Interviewer: An arginine sits beside a cysteine in a loop of our target, a 2Fe-2S ferredoxin-type domain-containing protein. The binder is an antibody Fv, numbered sequentially along each chain.

The target sequence is: MPTITAQGRTIDCESGANLRQVLLKNGIDLYNGGSTVINCRGIGTCGTCSVEIEGDVSEMDWREKARLSLPPHNPEKSRRLACQVRVLGDIRVTKHGGFWGQEDTVQWKPET

The starting design is: VH: QVQLVQSGAEVKKPGASVKVSCKASGYTFDDYDINWVRQAPGQGLEWMGWIEPFNGATDYAQKVQGRVTMTADTSTSTAYMDLRSLRSDDTAVYYCARLNNDPGEDGLDVWGQGTTVTVSS VL: DIVMTQTPLSLSVTPGQPASISCKSSQSFPYSFLRRLLYWYLQKPGQPPQLLIYELSKRFSGVPDRFSGSGSGTDFTLKISRVEAEDVGIYYCMQHGDTTDTFGQGTKVEIK

Computed backbone of the complex, before any changes:
């Protein structure tokens, strides 16, 4: 079973699981500030579920690429939209600051 | 197999309430939103709202805002739609449908059989 | 409110002939990529609706390749290359929006 290391927790999931769903079901703070309440609910259009991922995940789909190419996101940063990610192997997740997670500042790390 | 099974037909008077159930099987209920769509006799489909079962979050169509409450019981894998202050123009078949929003796939991919609600004096 | 307008509202087709259904949105999607959040549903007589096309042009599992979706801007089209008896029913376009999902009024397809 793949493992997710996020916000100081280790979470087991099935291969192919939707990352947004796994994180939210396990109490991980995926959204920052007001985006906790106001978001697109996993459709991939708002960009607020963005995270940085190390490990084996699905490739980007067109919706994710398009959203991450638009402000406030910077396409040169290696971000993923958690709602558009399938977990394929062990991963480590970092959440960045900002309403969309778009900043360089770190909100939380895999171990903390 | 993935399935949504709804409660039976209802006959109500104006001003009453109706609560329609939608029981899911064959998948992890918490992972997918449930949408409610109704269809008046001889008319098209009208989206009513949706619920995210794992946290109870909802959003409703403006036309029914204030009269509808959608809930989910994750322990029984059942979604509910409660429509209050019924009027004759609420006469319709009410459907629940699962929103598949997995990466690369999306849409209302599984529908319940429908529940006929008749509002008459 | 966003309105989805379908034309024609009724279509009578000789078996084996093509059919084309138009769907027009009253408003542009906020971002150009969001126009791909257009869906087609088929409601056969006496049945609940079923998903036919997702993301503008992708066929749902089990949908024959005679069905194709296309479009740009506010104008979308469903084509059936050769209509068969099992294709009888009412076709609905639907957009998935930020605040509401909106169905078109439906197009009834019948066999001559």
């Amino acid at each position: 079973m793949p493992t997710i290391t996020a916000q100081g927790r280790t979470i087991d999931c099935e291969s192919g699981a939707n990352l947004r769903q796994v994180l939210l079901k396990n109490g991980i703070d995926l959204y920052n500030g007001g985006s906790t309440v106001i978001n697109c609910r996993g459709i991939g259009t708002c960009g607020t579920c963005s995270v940085e991922i190390e490990g084996d995940v699905s490739e980007m789909d067109w919706r994710e690429k398009a959203r991450l190419s638009l402000p406030p996101h910077n396409p040169e940063k290696s971000r993923r939209l958690a709602c558009q990610v399938r977990v394929l192997g062990d991963i480590r997740v970092t959440k960045h600051g900002g309403f969309w997670g778009q900043e360089d500042t770190v909100q939380w790390k895999p171990e903390t | 197999q993935v399935q949504l099974v709804q409660s039976g037909a209802e006959v109500k008077k104006p001003g009453a309430s109706v609560k329609v159930s939608c029981k899911a099987s064959g998948y992890t209920f918490d992972d997918y939103d449930i949408n409610w769509v109704r269809q008046a006799p001889g008319q098209g489909l009208e989206w009513m709202g949706w619920i995210e079962p794992f946290n109870g979050a909802t959003d409703y169509a403006q036309k029914v805002q204030g009269r509808v409450t959608m809930t989910a019981d994750t322990s029984t894998s059942t979604a509910y739609m409660d429509l209050r202050s019924l009027r004759s123009d609420d006469t319709a078949v009410y459907y629940c449908a699962r929103l598949n929003n997995d990466p690369g796939e999306d849409g209302l991919d599984v529908w319940g059989q429908g529940t006929t609600v008749t509002v008459s004096s | 409110d966003i309105v989805m307008t379908q034309t024609p509202l009724s279509l009578s087709v000789t078996p084996g002939q093509p059919a084309s259904i138009s769907c027009k949105s009253s408003q542009s999607f906020p971002y150009s990529f969001l126009r791909r959040l257009l869906y087609w549903y088929l409601q056969k007589p006496g049945q609940p609706p079923q998903l036919l096309i997702y993301e503008l042009s992708k066929r749902f599992s089990g949908v024959p390749d005679r069905f194709s979706g296309s479009g740009s801007g506010t104008d979308f089209t469903l084509k059936i290359s050769r209509v068969e008896a099992e294709d009888v029913g009412i076709y609905y376009c639907m957009q998935h929006g930020d605040t509401t999902d909106t169905f078109g009024q439906g197009t009834k397809v019948e066999i001559k």

How do they meet?

Designer: Every structure and effect on binding here is computed, not measured. VH W50 lies against that arginine, target R41, while VH E52 and VH D31 form salt bridges with target R20 and K25. VL covers the patch around target W62.

Interviewer: The first round is VL F33Y. What happens?

Designer: Predicted stability is about the same, so the start remains the working design. Both rings rest against target W62, A66, R67 and L70. Tyrosine adds a hydrogen bond to the backbone of target T45, without evident benefit.

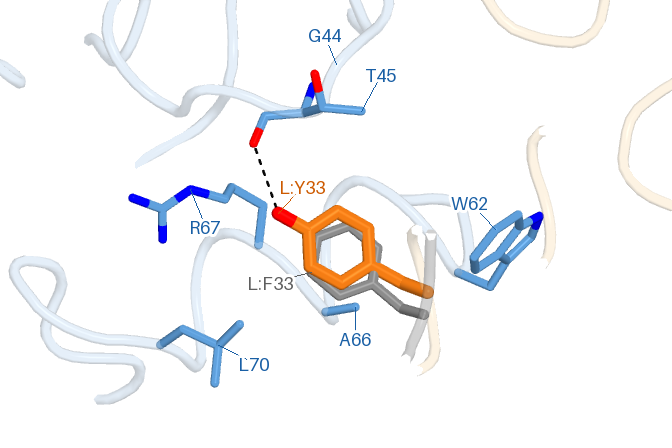
VL F33Y beside target T45, W62, A66, R67 and L70, with the old side chain gray, the new one orange and target residues blue. Throughout, dashed lines are the polar contacts of just the one model drawn; the description keeps to bonds found in a majority of the models.

Interviewer: And VH A57L?

Designer: The replacement is predicted to be neutral and is dropped. Alanine has no lasting target contact, and the longer leucine only grazes target T36 and R41.

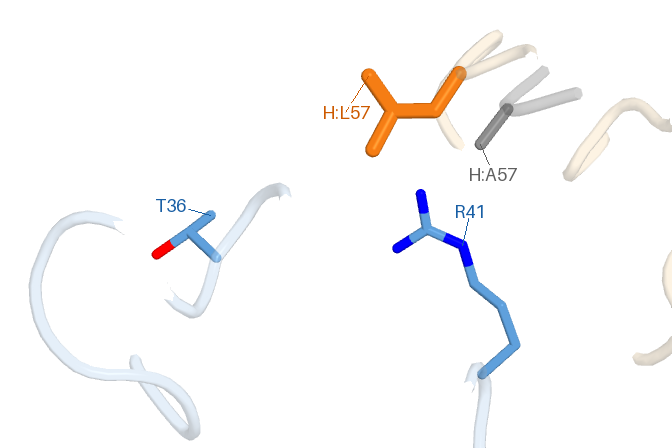
VH A57L with target T36 and R41.

Interviewer: What about VH E52P + VL F33W?

Designer: The prediction hardly moves, so neither stays. Proline gives up the salt bridge to target R20, while tryptophan extends the ring's contacts to target T45. A loss and a gain may cancel, or both may matter little.

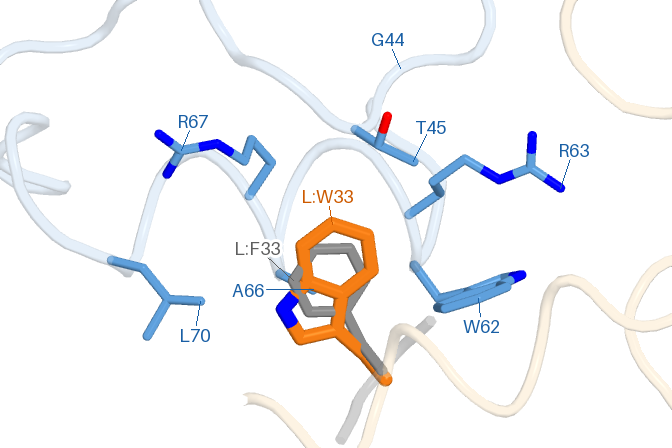
VL F33W with target T45, W62, A66, R67 and L70.

Interviewer: How does VH W50Y fare?

Designer: It is predicted to destabilize the complex, so tryptophan stays. Its broad ring may support target R41 better than tyrosine can, but that is inference, since the variant cannot be placed reliably.

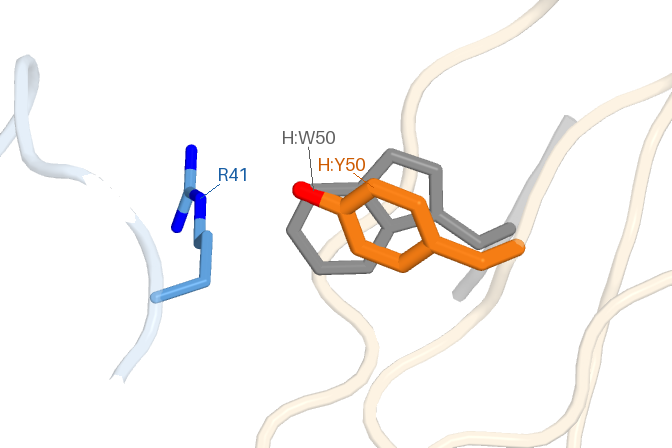
VH W50Y with target R41.

Interviewer: Next is VH D30Y + VH P103V.

Designer: Strong destabilization is predicted, and both are discarded. VH D30 only brushes target Q21 and K25, whereas VH P103 rests against target Q84 and R86, its backbone hydrogen bonding to the latter. Proline may shape the loop, but the new arrangement is uncertain and neither replacement is isolated.

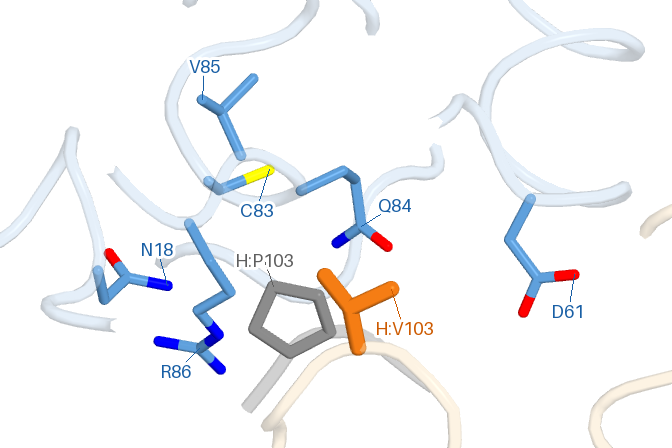
VH P103V with target N18, D61, Q84 and R86.

Interviewer: And VH D31I + VH E52D?

Designer: This pair is predicted to destabilize the complex and is set aside. Isoleucine removes the charge that pairs with target K25, and aspartate shortens the reach toward target R20. Both salt bridges could suffer, though no dependable structure confirms it.

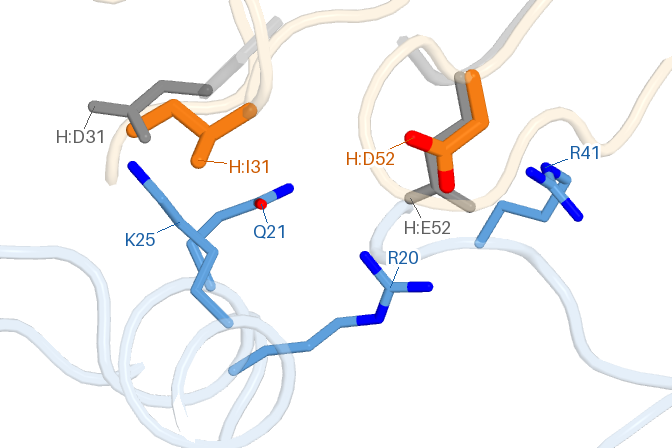
VH D31I + VH E52D overlaid on the earlier design's pose, with target R20, Q21, K25 and R41.

Interviewer: What does VH W50Y + VL R36I do?

Designer: It destabilizes the modelled complex, so the working design stands. The original side chains lie against target R41 and W62 respectively, and where their replacements sit is unclear. VH W50Y is unfavorable alone, so this says little about the isoleucine.

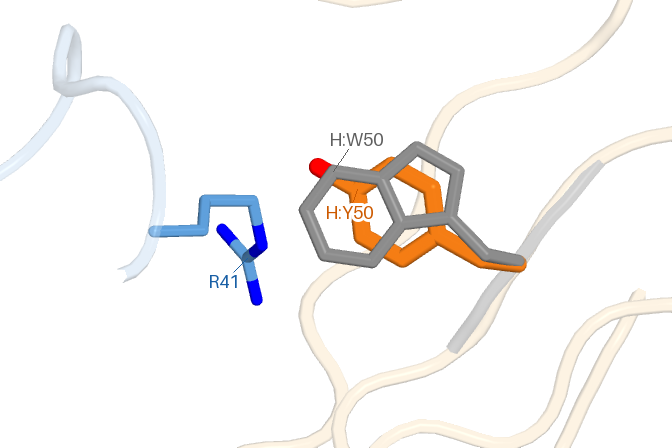
VH W50Y overlaid on the earlier design's pose, with target R41.

Interviewer: What about VH P103T?

Designer: Predicted stability is essentially unchanged, and proline stays. Threonine only skims target Q84 and R86 and loses the backbone hydrogen bond, suggesting that those contacts are dispensable here.

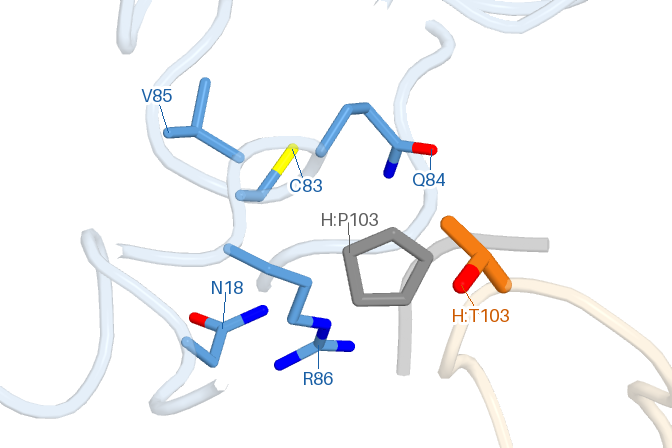
VH P103T with target N18, Q84 and R86.

Interviewer: Then VL F33S + VL E55F?

Designer: Destabilization is predicted, and neither is kept. Serine removes the ring lying across target W62, A66, R67 and L70. Phenylalanine cannot supply glutamate's hydrogen bond to target W62 or its salt bridge to target R63. Either loss could matter, but the variant's geometry is unresolved.

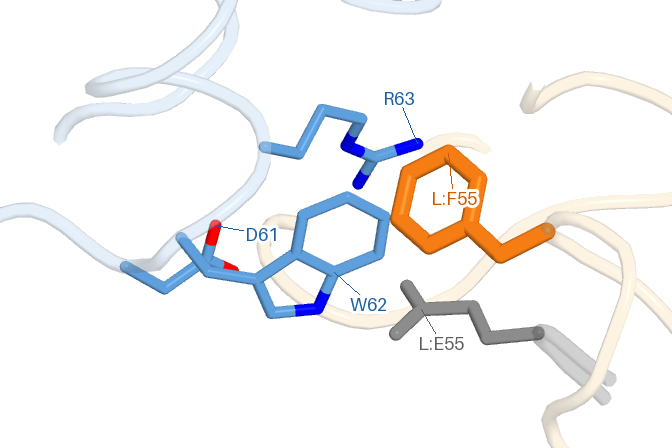
VL E55F with target D61, W62 and R63.

Interviewer: How about VH D33N + VH L99E?

Designer: The pair is predicted to stabilize the complex greatly, and both enter the working design. Previously, the aspartate hardly reaches target R41 and the leucine has no consistent contact. Now asparagine hydrogen bonds to that arginine's backbone while glutamate forms a salt bridge with its side chain. Nearby, VH N101 settles against target I43 and VH D102 hydrogen bonds to target N18. Holding both parts of the arginine plausibly explains the gain, though the credit cannot be divided.

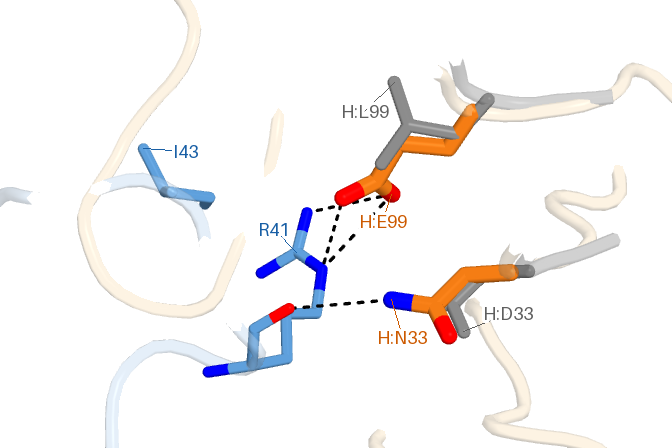
VH D33N + VH L99E with target R41 and I43.

Interviewer: What comes of VH P103N + VL T99Y?

Designer: A large predicted destabilization, so neither carries forward. Asparagine loses proline's contacts with target Q84 and R86. Tyrosine lies against target I38, N39 and C40, where threonine merely brushed target R41. That arginine now pairs with VH E52 and VH D59, losing its bonds to VH N33 and VH E99. The new partners apparently do not compensate.

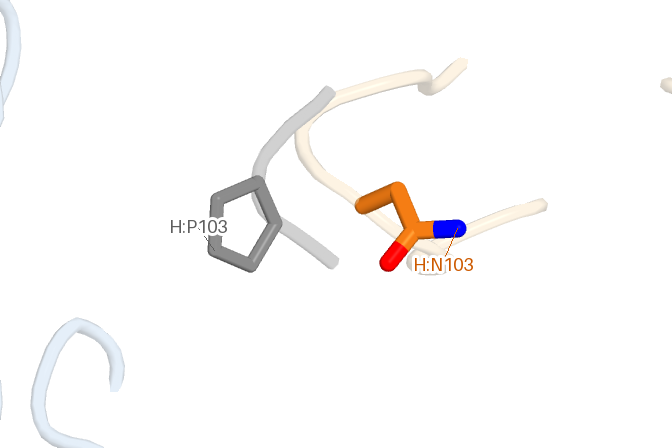
VH P103N, with the old binder overlaid on the new pose and no target residue close enough to draw.

Interviewer: And VH D102Y?

Designer: It makes no appreciable predicted difference and is not adopted. The hydrogen bond to target N18 disappears, and tyrosine only grazes target R86. The contacts do not explain why this is tolerated.

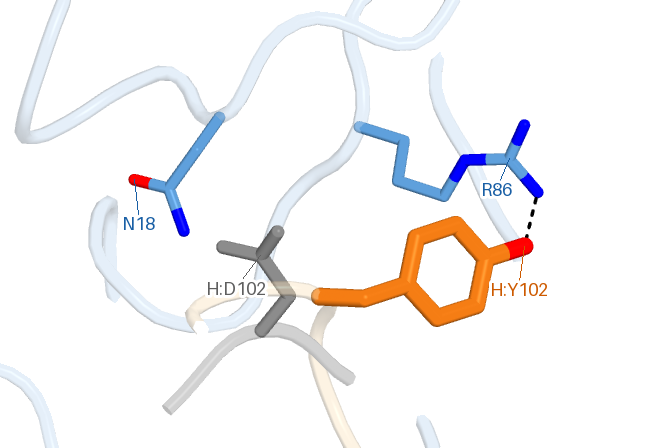
VH D102Y with target N18 and R86.

Interviewer: What about VH D106S?

Designer: Serine is predicted to stabilize the complex and joins the working design. A salt bridge to target R63 goes, but the backbones of VH N101 and VH D102 now hydrogen bond to that arginine, and the VH G104 backbone bonds to target D61. A small neutral side chain may let the arginine settle against the loop.

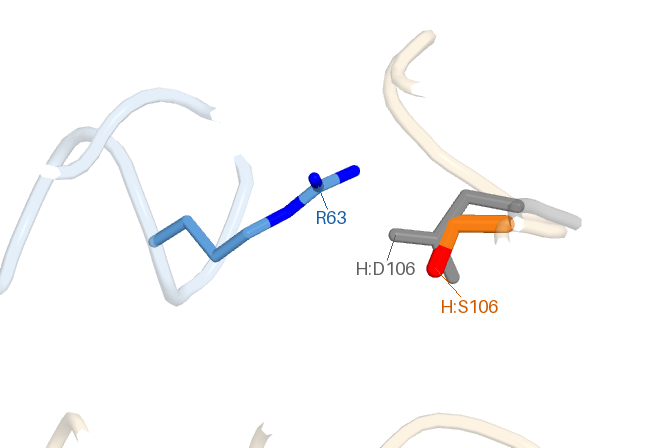
VH D106S with target R63.

Interviewer: How does VL H96Q fare?

Designer: The modelled complex is about as stable as before, so histidine remains. Either side chain rests against target I43, suggesting that this contact needs no ring.

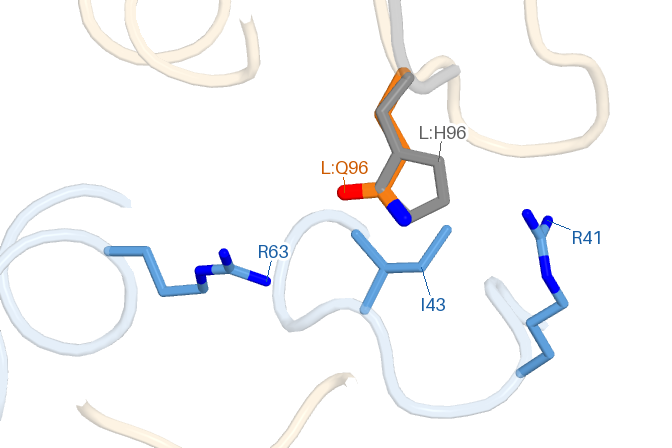
VL H96Q with target R41, I43 and R63.

Interviewer: Next is VH D102R + VL E55Y.

Designer: Together they are predicted to destabilize the complex sharply, and both are dropped. Arginine loses aspartate's bonds to target N18, R63 and R86, perhaps repelled by the positive charges there. Tyrosine still touches target W62 and hydrogen bonds to target R63, but cannot form glutamate's salt bridge. The bridge from VH E99 to target R41 also breaks.

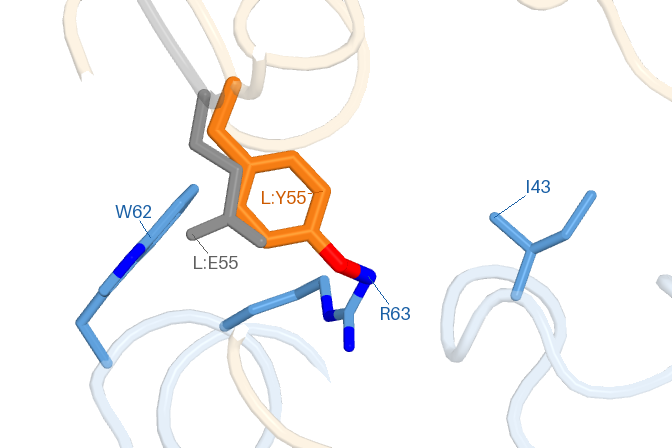
VL E55Y with target I43, W62 and R63.

Interviewer: And VH A57K + VH D102Y?

Designer: This round is predicted to stabilize the complex, and both carry forward. Lysine hydrogen bonds to the backbone of target T36, which alanine does not reach. Tyrosine gives up the salt bridge to target R86, leans on target N18 instead of hydrogen bonding to it, and keeps the backbone bond to target R63. Its earlier neutral result points toward lysine, but that was before VH D106S, so the attribution is uncertain.

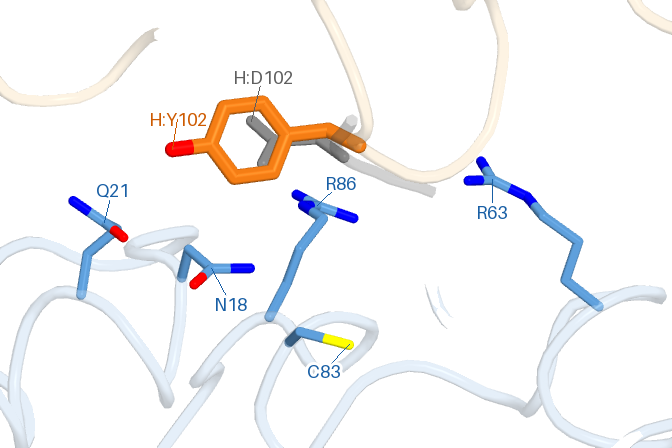
VH D102Y with target N18, Q21, R63 and R86.

Interviewer: What does VH E99N + VH Y102S do?

Designer: It strongly destabilizes the predicted complex, so the working design stands. Asparagine loses glutamate's hold on target R41, which turns to VH T58 and VH D59. Serine loses tyrosine's contacts with target N18 and R63, and VH N101 lets go of target G42 and I43. Either replacement could contribute.

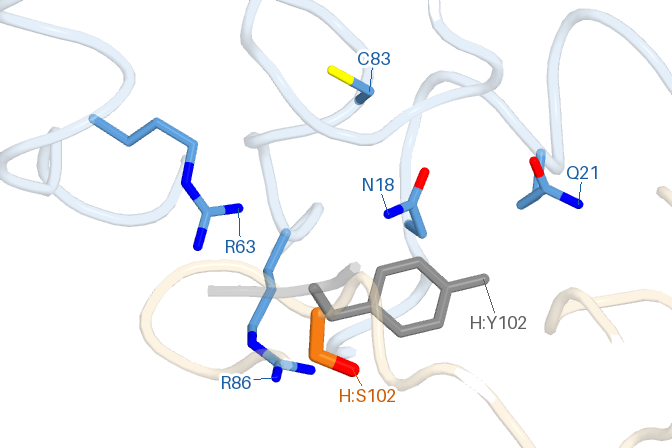
VH Y102S with target N18, Q21, R63 and R86.

Interviewer: Which design is best overall?

Designer: The one with VH D33N + VH A57K + VH L99E + VH D102Y + VH D106S and an unchanged VL. Its interface is confidently modelled, and its complex is predicted to be far more stable than the starting one.

Its sequence is: VH: QVQLVQSGAEVKKPGASVKVSCKASGYTFDDYNINWVRQAPGQGLEWMGWIEPFNGKTDYAQKVQGRVTMTADTSTSTAYMDLRSLRSDDTAVYYCARENNYPGESGLDVWGQGTTVTVSS VL: DIVMTQTPLSLSVTPGQPASISCKSSQSFPYSFLRRLLYWYLQKPGQPPQLLIYELSKRFSGVPDRFSGSGSGTDFTLKISRVEAEDVGIYYCMQHGDTTDTFGQGTKVEIK

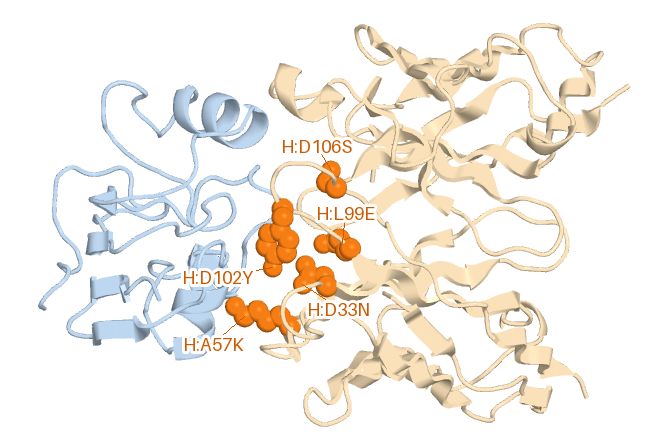
The whole final complex, with the target pale blue, the binder pale orange and side chains that differ from the start as orange spheres.

Interviewer: So what does this target want from a binder?

Designer: The predictions favor surrounding target R41 with tryptophan at VH 50, glutamate at VH 99 and a backbone-bonding asparagine at VH 33. Around target W62 and R63, they favor keeping an aromatic ring at VL 33 and glutamate at VL 55, with a small neutral serine at VH 106. The best design also meets target R20 and K25 with acids at VH 30, 31 and 52, and benefits from lysine at VH 57 together with tyrosine at VH 102.

They argue against tyrosine at VH 50 and against combinations that strip those acids or separate VH E99 from target R41, although paired replacements leave individual blame uncertain. Extra contact alone, as with tyrosine at VL 33, brings no clear predicted gain.